An arginine on a strand at the surface of PemK, a growth inhibitor from Actinotalea ferrariae, marks the site addressed here, with a phenylalanine close by and a proline in a neighboring loop. The binder is a nanobody. Every structure and binding effect described is a model's prediction, and none comes from experiment.

Target sequence: MVSLSVEAGDLVLVSYPFSAHADEPYKPRPVLVVNAVRQGDETLLCAMVTSNERRWSRPKPGDIRIEEWQEAGLPLQSVIRTRRVWTAEHRDLIRAFGKVSGETLEAARTQLIDLITRAA

Starting nanobody: QVQLVESGGGLVQAGGSLRLACIASGRTSSILDMAWFRQAPGKEREFVAAIVLNVGYTYYGESVKGRFTISRDNAKNTVYLQMNRLKPEDTAVYFCAAGSRQRIILHRAESYKFWGQGTQVTVSS

Folding the sequences together gives this model.
């Protein structure tokens, strides 16, 4: 299989082995690639993307609406959940979809930086 | 190459259910995603549902979410569309589509290389 080339701002489907459901250890999830991908880097920092209507209408702290969702290649209004992040390896990538705008990517990065650097 | 054949269309009363099938044949190992689109007379073709075959990830258009279910049987190279609580506005020709690209916009018809002939679904009031 030809390996996928991904960069920051890409929307991708990943297989994540989070074990909240141990009897279903691998569940595909749509995510935003947040980190700058440099040559030799095999690790992606990913933020969850959800089309949950309640998240669109009532975003929680750290949530970013993807206002340009159609241009980004999503069929439904969707939200980036910057408080739901994890690392993935290249082999966890299943499919690449579209890409968010630079403005949306920077908003997501700002939320993550704020989370990491702020006192409670 | 790849041939897609839809079946299961027909006439059904509002509130009823119908199950469509799409059988892929030919060089099916290259297919990564399959989808249903529909087109009513005088209207633009509309995305209905898509499935990523190897993992079963599904995606639905807004107008059918909660009523329609796309599913797969990879052993039979077949994708199904279960349509529940049908409404007259669901009346359309339903097309099966298949794509082989690693980058795909699941709800855009341009993402899909192979298409079936379509099957008519008619929902009477």
């Amino acid at each position: 299989m030809v390996s996928l080339s991904v960069e920051a701002g890409d929307l991708v489907l990943v297989s994540y082995p989070f074990s909240a459901h141990a009897d279903e250890p691998y569940k595909p999830r749509p995510v935003l690639v947040v980190n700058a991908v440099r040559q030799g880097d095999e690790t992606l920092l990913c933020a969850m993307v959800t089309s949950n209507e309640r998240r669109w209408s009532r975003p929680k702290p750290g949530d970013i609406r993807i206002e340009e969702w159609q241009e980004a290649g999503l069929p439904l209004q969707s939200v980036i959940r910057t408080r739901r992040v994890w690392t993935a390896e290249h082999r966890d990538l299943i499919r690449a979809f579209g890409k968010v705008s630079g403005e949306t990517l920077e908003a997501a990065r700002t939320q993550l930086i704020d989370l990491i650097t702020r006192a409670a | 190459q790849v041939q897609l054949v839809e079946s299961g269309g027909g006439l059904v009363q509002a509130g009823g259910s119908l199950r469509l099938a799409c059988i892929a044949s030919g060089r099916t190992s290259s297919i990564l995603d399959m989808a249903w689109f529909r087109q009513a007379p005088g209207k633009e073709r509309e995305f209905v549902a898509a499935i990523v075959l190897n993992v079963g990830y599904t995606y639905y258009g807004e107008s059918v979410k909660g009523r329609f279910t796309i599913s797969r049987d990879n052993a039979k190279n077949t994708v199904y569309l279960q349509m529940n609580r049908l409404k007259p506005e669901d009346t359309a020709v339903y097309f099966c589509a298949a794509g082989s690209r690693q980058r795909i916009i699941l709800h855009r018809a341009e993402s899909y290389k192979f298409w079936g002939q379509g099957t008519q679904v008619t929902v009477s009031s």

Numbering is sequential along each chain and follows no antibody scheme. The binder's CDR3 loop runs alongside the target's Arg95, Ala96 and Phe97, while CDR2 rests against the target's Leu13, Pro28, Pro30 and Pro75.

The first variant has three CDR3 substitutions: glycine in place of Ile104, phenylalanine in place of Leu106 and proline in place of Ala109. Ile104 touches the target's Arg95 and Phe97, Leu106 touches Phe97, and Ala109 has no lasting contact. The predicted association is stronger than at the start, and all three are kept. Gly104 retains a backbone hydrogen bond with the target's Ala96 and adds one to Arg95, Phe106 covers both Arg95 and Phe97, and Pro109 makes no regular contact. Removing one side chain may make room for the ring, though no substitution can be credited alone.

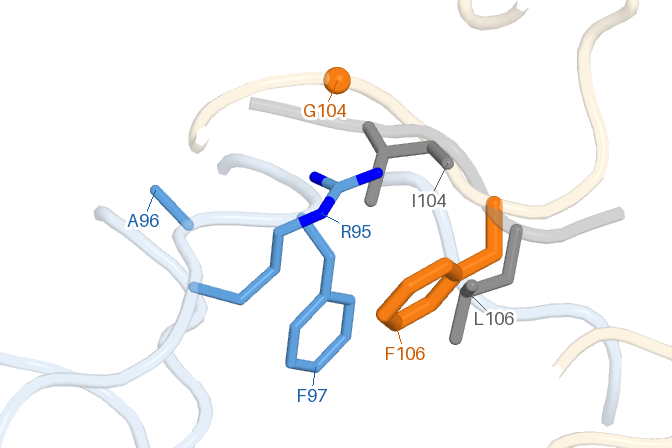
Gly104 and Phe106 beside Arg95, Ala96 and Phe97, with old side chains gray, new ones orange and target residues blue. The close-ups each come from a single predicted structure, whose polar contacts are dashed; some don't hold up in repeat predictions, and the text doesn't count them.

Leucine in place of Gln102 comes with valine in place of His107, in CDR3 positions that touch the target's Leu4 and Gly73, respectively. The pair seems, by prediction, to help binding and is carried forward. Leu102 keeps the Leu4 contact and a backbone bond with Ala96, and Val107 meets Pro75, although Gly104 loses its bond to Arg95. Nonpolar side chains plausibly suit these nonpolar partners better.

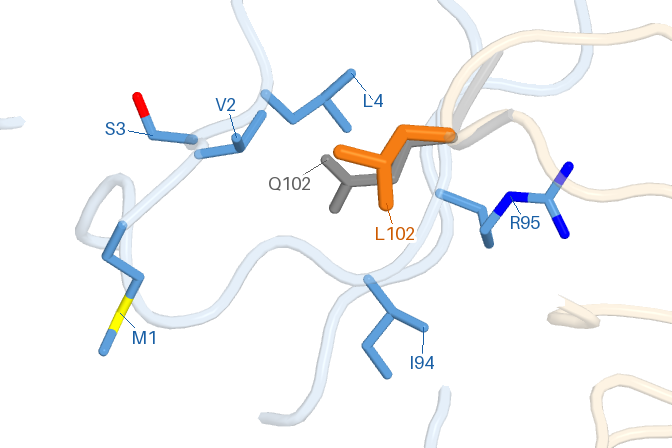
Leucine in place of Gln102, near the target's Ser3, Leu4 and Arg95.

In CDR2, phenylalanine stands in place of Tyr59, which lies against the target's Pro75. This variant gains predicted affinity and becomes the best design so far. The ring now touches Phe97 too, and the binder's framework residue Phe47 makes contact with Pro75. Since only a hydroxyl is removed, the patch probably favors a wholly nonpolar ring.

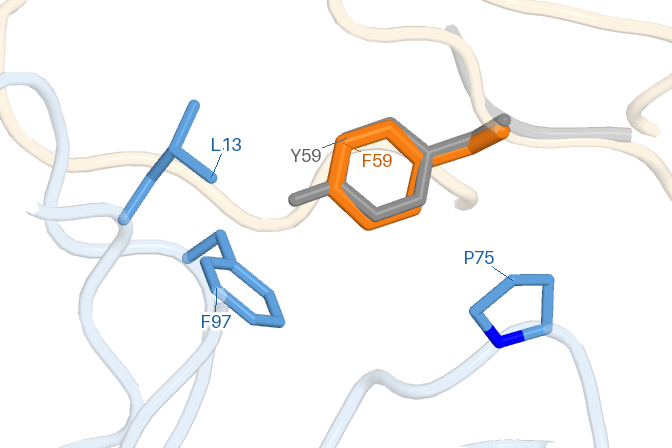
Phenylalanine in place of Tyr59, with the target's Leu13, Pro75 and Phe97.

Another variant carries phenylalanine in place of Tyr57, isoleucine in place of Leu102 and threonine in place of Phe106. On the target, Tyr57 touches Leu13, Pro28 and Pro30, Leu102 touches Ser3 and Leu4, and Phe106 spans Arg95 and Phe97. Its computed affinity comes out far behind the best design so far. Phe57 keeps its partners and Ile102 trades Ser3 for a backbone bond to Arg95, but Thr106 only grazes Arg95 and Phe97. That lost cover is a likely cause.

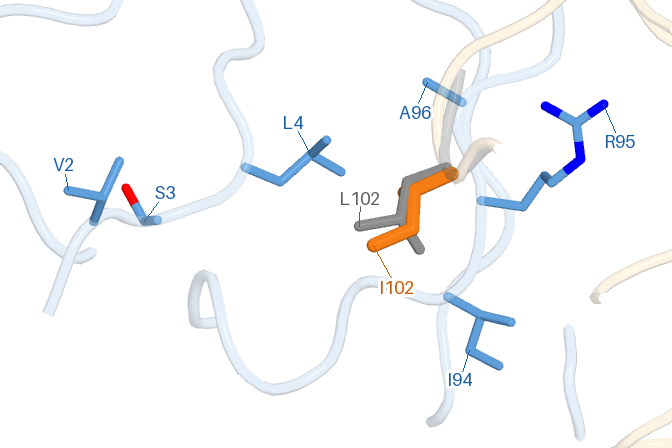
Isoleucine in place of Leu102, among the target's Ser3, Leu4, Arg95 and Ala96.

Lysine in place of Gly104 is paired with glutamate in place of Ile105. The glycine bonds to the backbone of the target's Ala96, and the isoleucine rests on Gly73. The modelled consequence for complex formation is a large loss. No reliable arrangement emerges, so new contacts are unknown. Charged side chains may be hard to accommodate where the chains run so close.

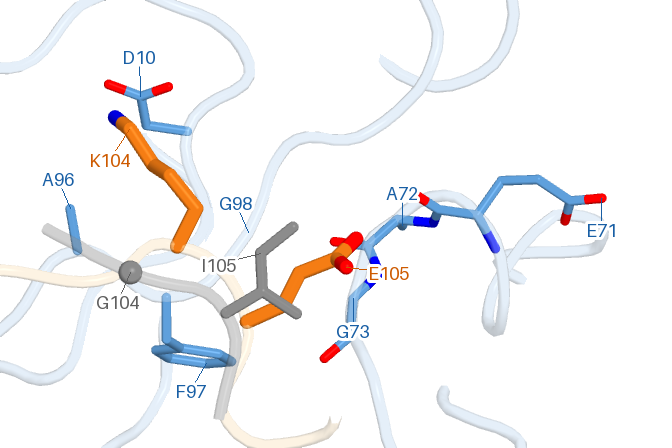
Lys104 and Glu105 overlaid on the earlier pose, near the target's Gly73, Ala96 and Phe97.

In CDR1, leucine goes in place of Asp33, which forms a salt bridge with the target's Arg95. This substitution greatly weakens predicted affinity, and the binder's position becomes uncertain. Leucine is similar in size but uncharged, which suggests that the ion pair helps anchor the complex.

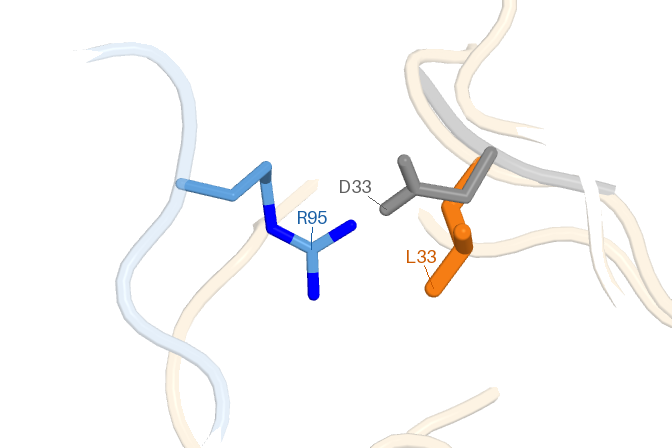
Leucine in place of Asp33, overlaid on the earlier pose beside the target's Arg95.

Tyrosine in place of Phe59 accompanies asparagine in place of Val107. Both outgoing residues touch the target's Pro75, and Phe59 also touches Phe97. The modelled association is much weaker than in the best design so far. Tyr59 loses Phe97, and Asn107 merely brushes Gly73, Leu74 and Pro75. Both bring polar groups to a nonpolar patch, and the earlier comparison at position 59 suggests that the hydroxyl bears part of the cost.

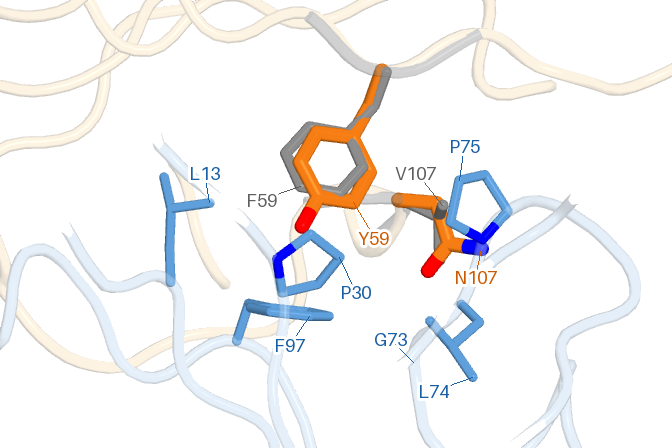
Tyr59 and Asn107 around the target's Gly73, Leu74, Pro75 and Phe97.

Aspartate in place of Phe106 comes with tyrosine in place of Arg108. The phenylalanine covers the target's Arg95 and Phe97, whereas the arginine hardly reaches Gln70 and Glu71. The pair seems to hurt predicted binding badly, leaving no trustworthy model of the complex. Even with Arg95 nearby, a carboxylate is probably a poor replacement for the ring, though the tyrosine may contribute.

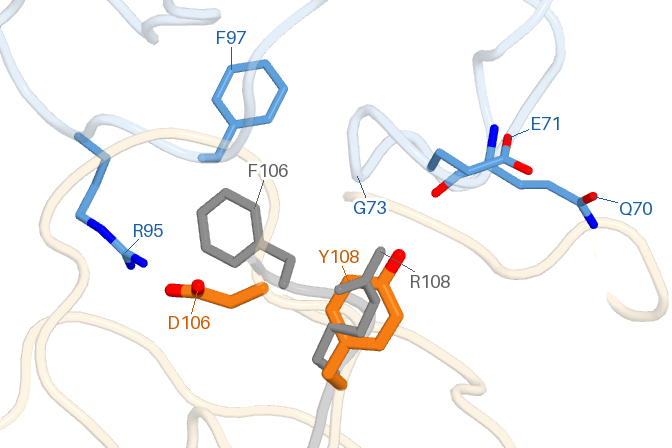
Asp106 and Tyr108 overlaid on the earlier pose, with the target's Gln70, Glu71, Arg95 and Phe97.

Serine in place of Gly104, the backbone partner of the target's Ala96, is combined with leucine in place of Phe106, which lies over Arg95 and Phe97. The variant roughly keeps its predicted affinity and is not adopted. Ser104 retains the Ala96 bond and adds hydrogen bonding to Arg95, while Leu106 touches only Arg95 and the binder's Leu102 slips off Leu4. The polar gain may offset the lost packing.

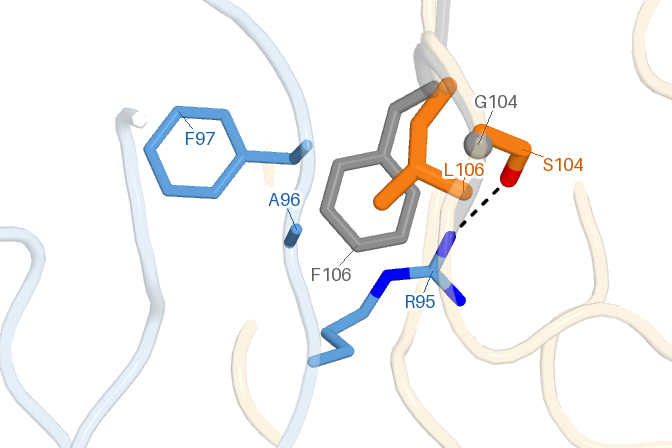
Ser104 and Leu106 beside the target's Arg95, Ala96 and Phe97.

One variant has leucine in place of Phe59, lysine in place of Arg101 and serine in place of Arg103. Phe59 touches the target's Pro75 and Phe97, and Arg101 bonds through its backbone to Arg95. Arg103 forms a salt bridge with the target's Asp10, bonds to the Ser5 backbone and touches Ala96. Computed affinity comes out behind the best design so far. Leu59 misses Phe97, Lys101 and Ser103 make only glancing contact, and the Gly104 bond to Ala96 disappears. These losses probably share the cost.

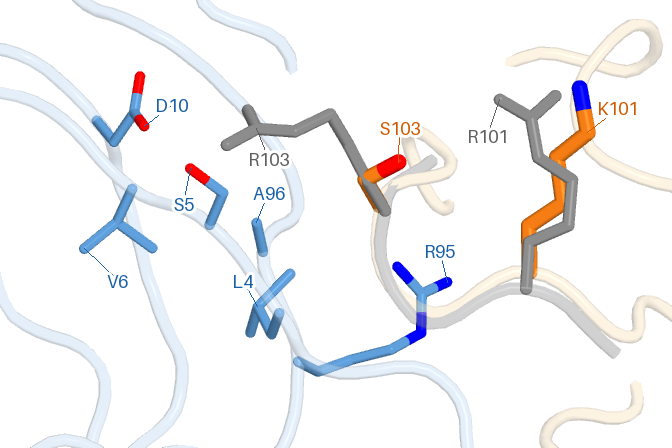
Lys101 and Ser103 near the target's Ser5, Asp10, Arg95 and Ala96.

Isoleucine in place of Val107 lengthens a side chain that rests on the target's Pro75. The predicted effect on complex formation is negligible, and valine stays. Ile107 reaches Gly73 and Leu74 as well, so valine apparently already supplies most of the useful packing.

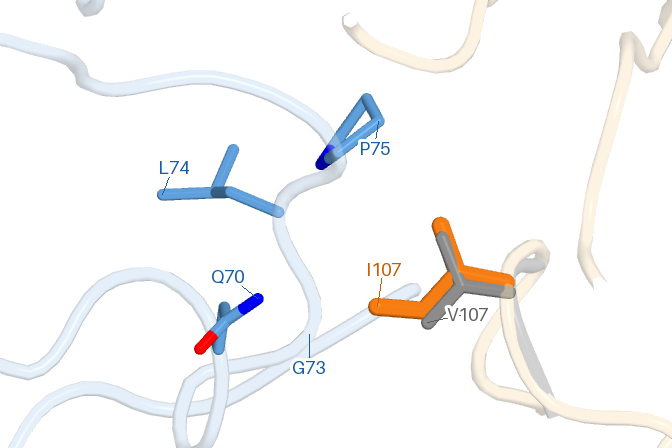
Isoleucine in place of Val107, against the target's Gly73, Leu74 and Pro75.

Methionine in place of Val52 and arginine in place of Asn54, both in CDR2, join tyrosine in place of Phe106. Val52 touches the target's Leu13, Asn54 skims Ile94, and Phe106 covers Arg95 and Phe97. The combination sharply weakens modelled affinity. Met52 leaves Leu13 for Ile94, while the other two keep their predecessors' contacts. These modest shifts do not explain so large a drop.

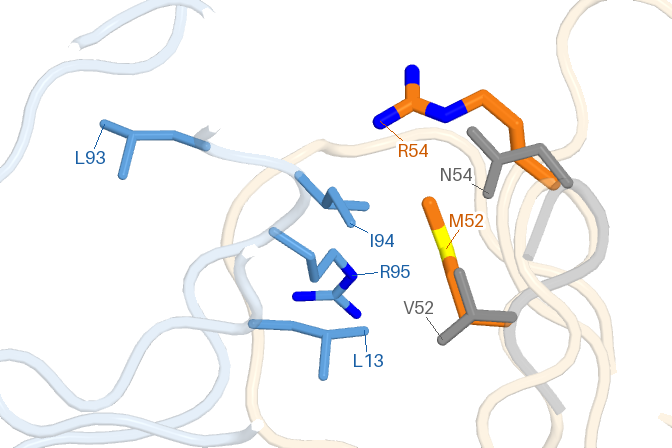
Met52 and Arg54 near the target's Leu13, Ile94 and Arg95.

Tryptophan in place of Asp33, the salt-bridge partner of the target's Arg95, comes with glutamine in place of Leu102, which touches Ser3 and Leu4. The predicted association is far weaker than in the best design so far. Trp33 lies against Arg95 without pairing its charge, and Gln102 keeps only the backbone bond with Ala96. Contact with the arginine appears not to replace the salt bridge, though the packing lost at 102 may also matter.

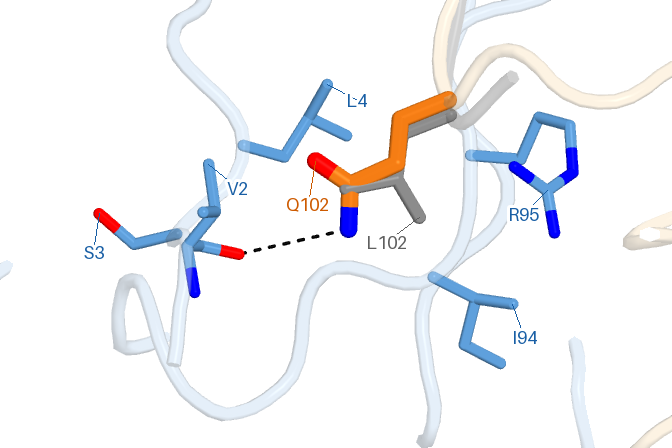
Glutamine in place of Leu102, near the target's Ser3, Leu4 and Arg95.

Tyrosine in place of Val107 sets a ring where the valine meets the target's Pro75. It seems to hurt computed binding. Yet Tyr107 touches Gln70, Gly73, Leu74 and Pro75 and hydrogen-bonds to the Gln70 backbone. The contacts offer no explanation, though the position may prefer a compact aliphatic group.

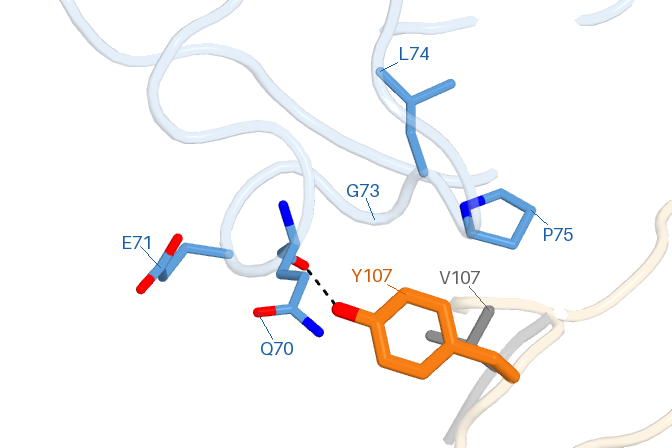
Tyrosine in place of Val107, with the target's Gln70, Gly73, Leu74 and Pro75.

A further variant has glutamate in place of Asp33, isoleucine in place of Val55 and histidine in place of Arg103. Asp33 and Arg103 pair with the target's Arg95 and Asp10, respectively, and Val55 touches Pro28 and Ile94. The variant loses much of its predicted affinity, and no dependable binding mode is found. Glutamate keeps the charge but reaches farther, and histidine is mostly neutral, so both salt bridges may suffer.

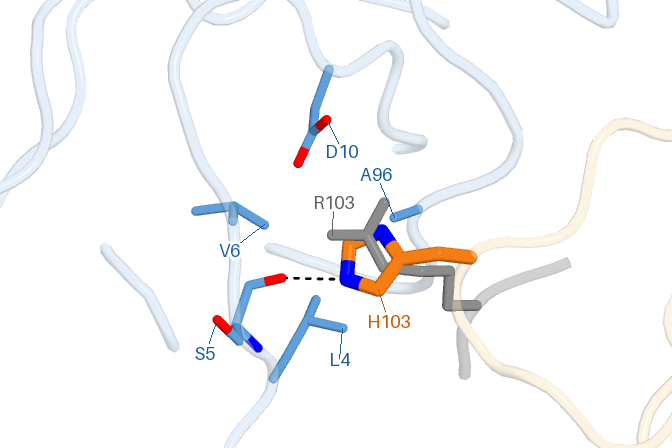
Histidine in place of Arg103, overlaid on the earlier pose near the target's Ser5, Asp10 and Ala96.

The best design overall carries Phe59, Leu102, Gly104, Phe106, Val107 and Pro109. Its interface is modelled with confidence, and its predicted binding is far better than at the start.

Final nanobody: QVQLVESGGGLVQAGGSLRLACIASGRTSSILDMAWFRQAPGKEREFVAAIVLNVGYTFYGESVKGRFTISRDNAKNTVYLQMNRLKPEDTAVYFCAAGSRLRGIFVRPESYKFWGQGTQVTVSS

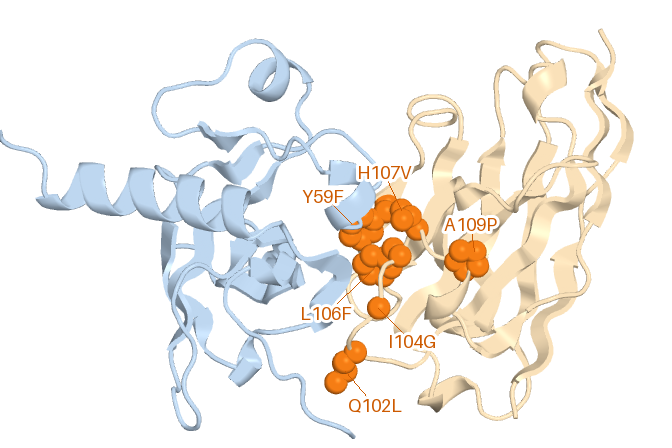
The final complex, target pale blue and binder pale orange, with side chains that differ from the start as orange spheres.

The predictions favor a binder that pairs Asp33 with the target's Arg95 and, on less direct evidence, Arg103 with Asp10. CDR3 holds the Ala96 backbone through positions 102 and 104, with leucine at 102 against Leu4 and a small residue at 104. Nonpolar side chains cover the remainder: phenylalanine at 59 across Pro75 and Phe97, phenylalanine at 106 over Arg95 and Phe97 (or leucine, alongside Ser104), and valine or isoleucine at 107. The predictions argue against removing the charge at 33 and against tyrosine at 59 or 107. More tentatively, since the evidence comes from combined substitutions, they disfavor charges at 104 to 106 and small polar residues at 106 or 107.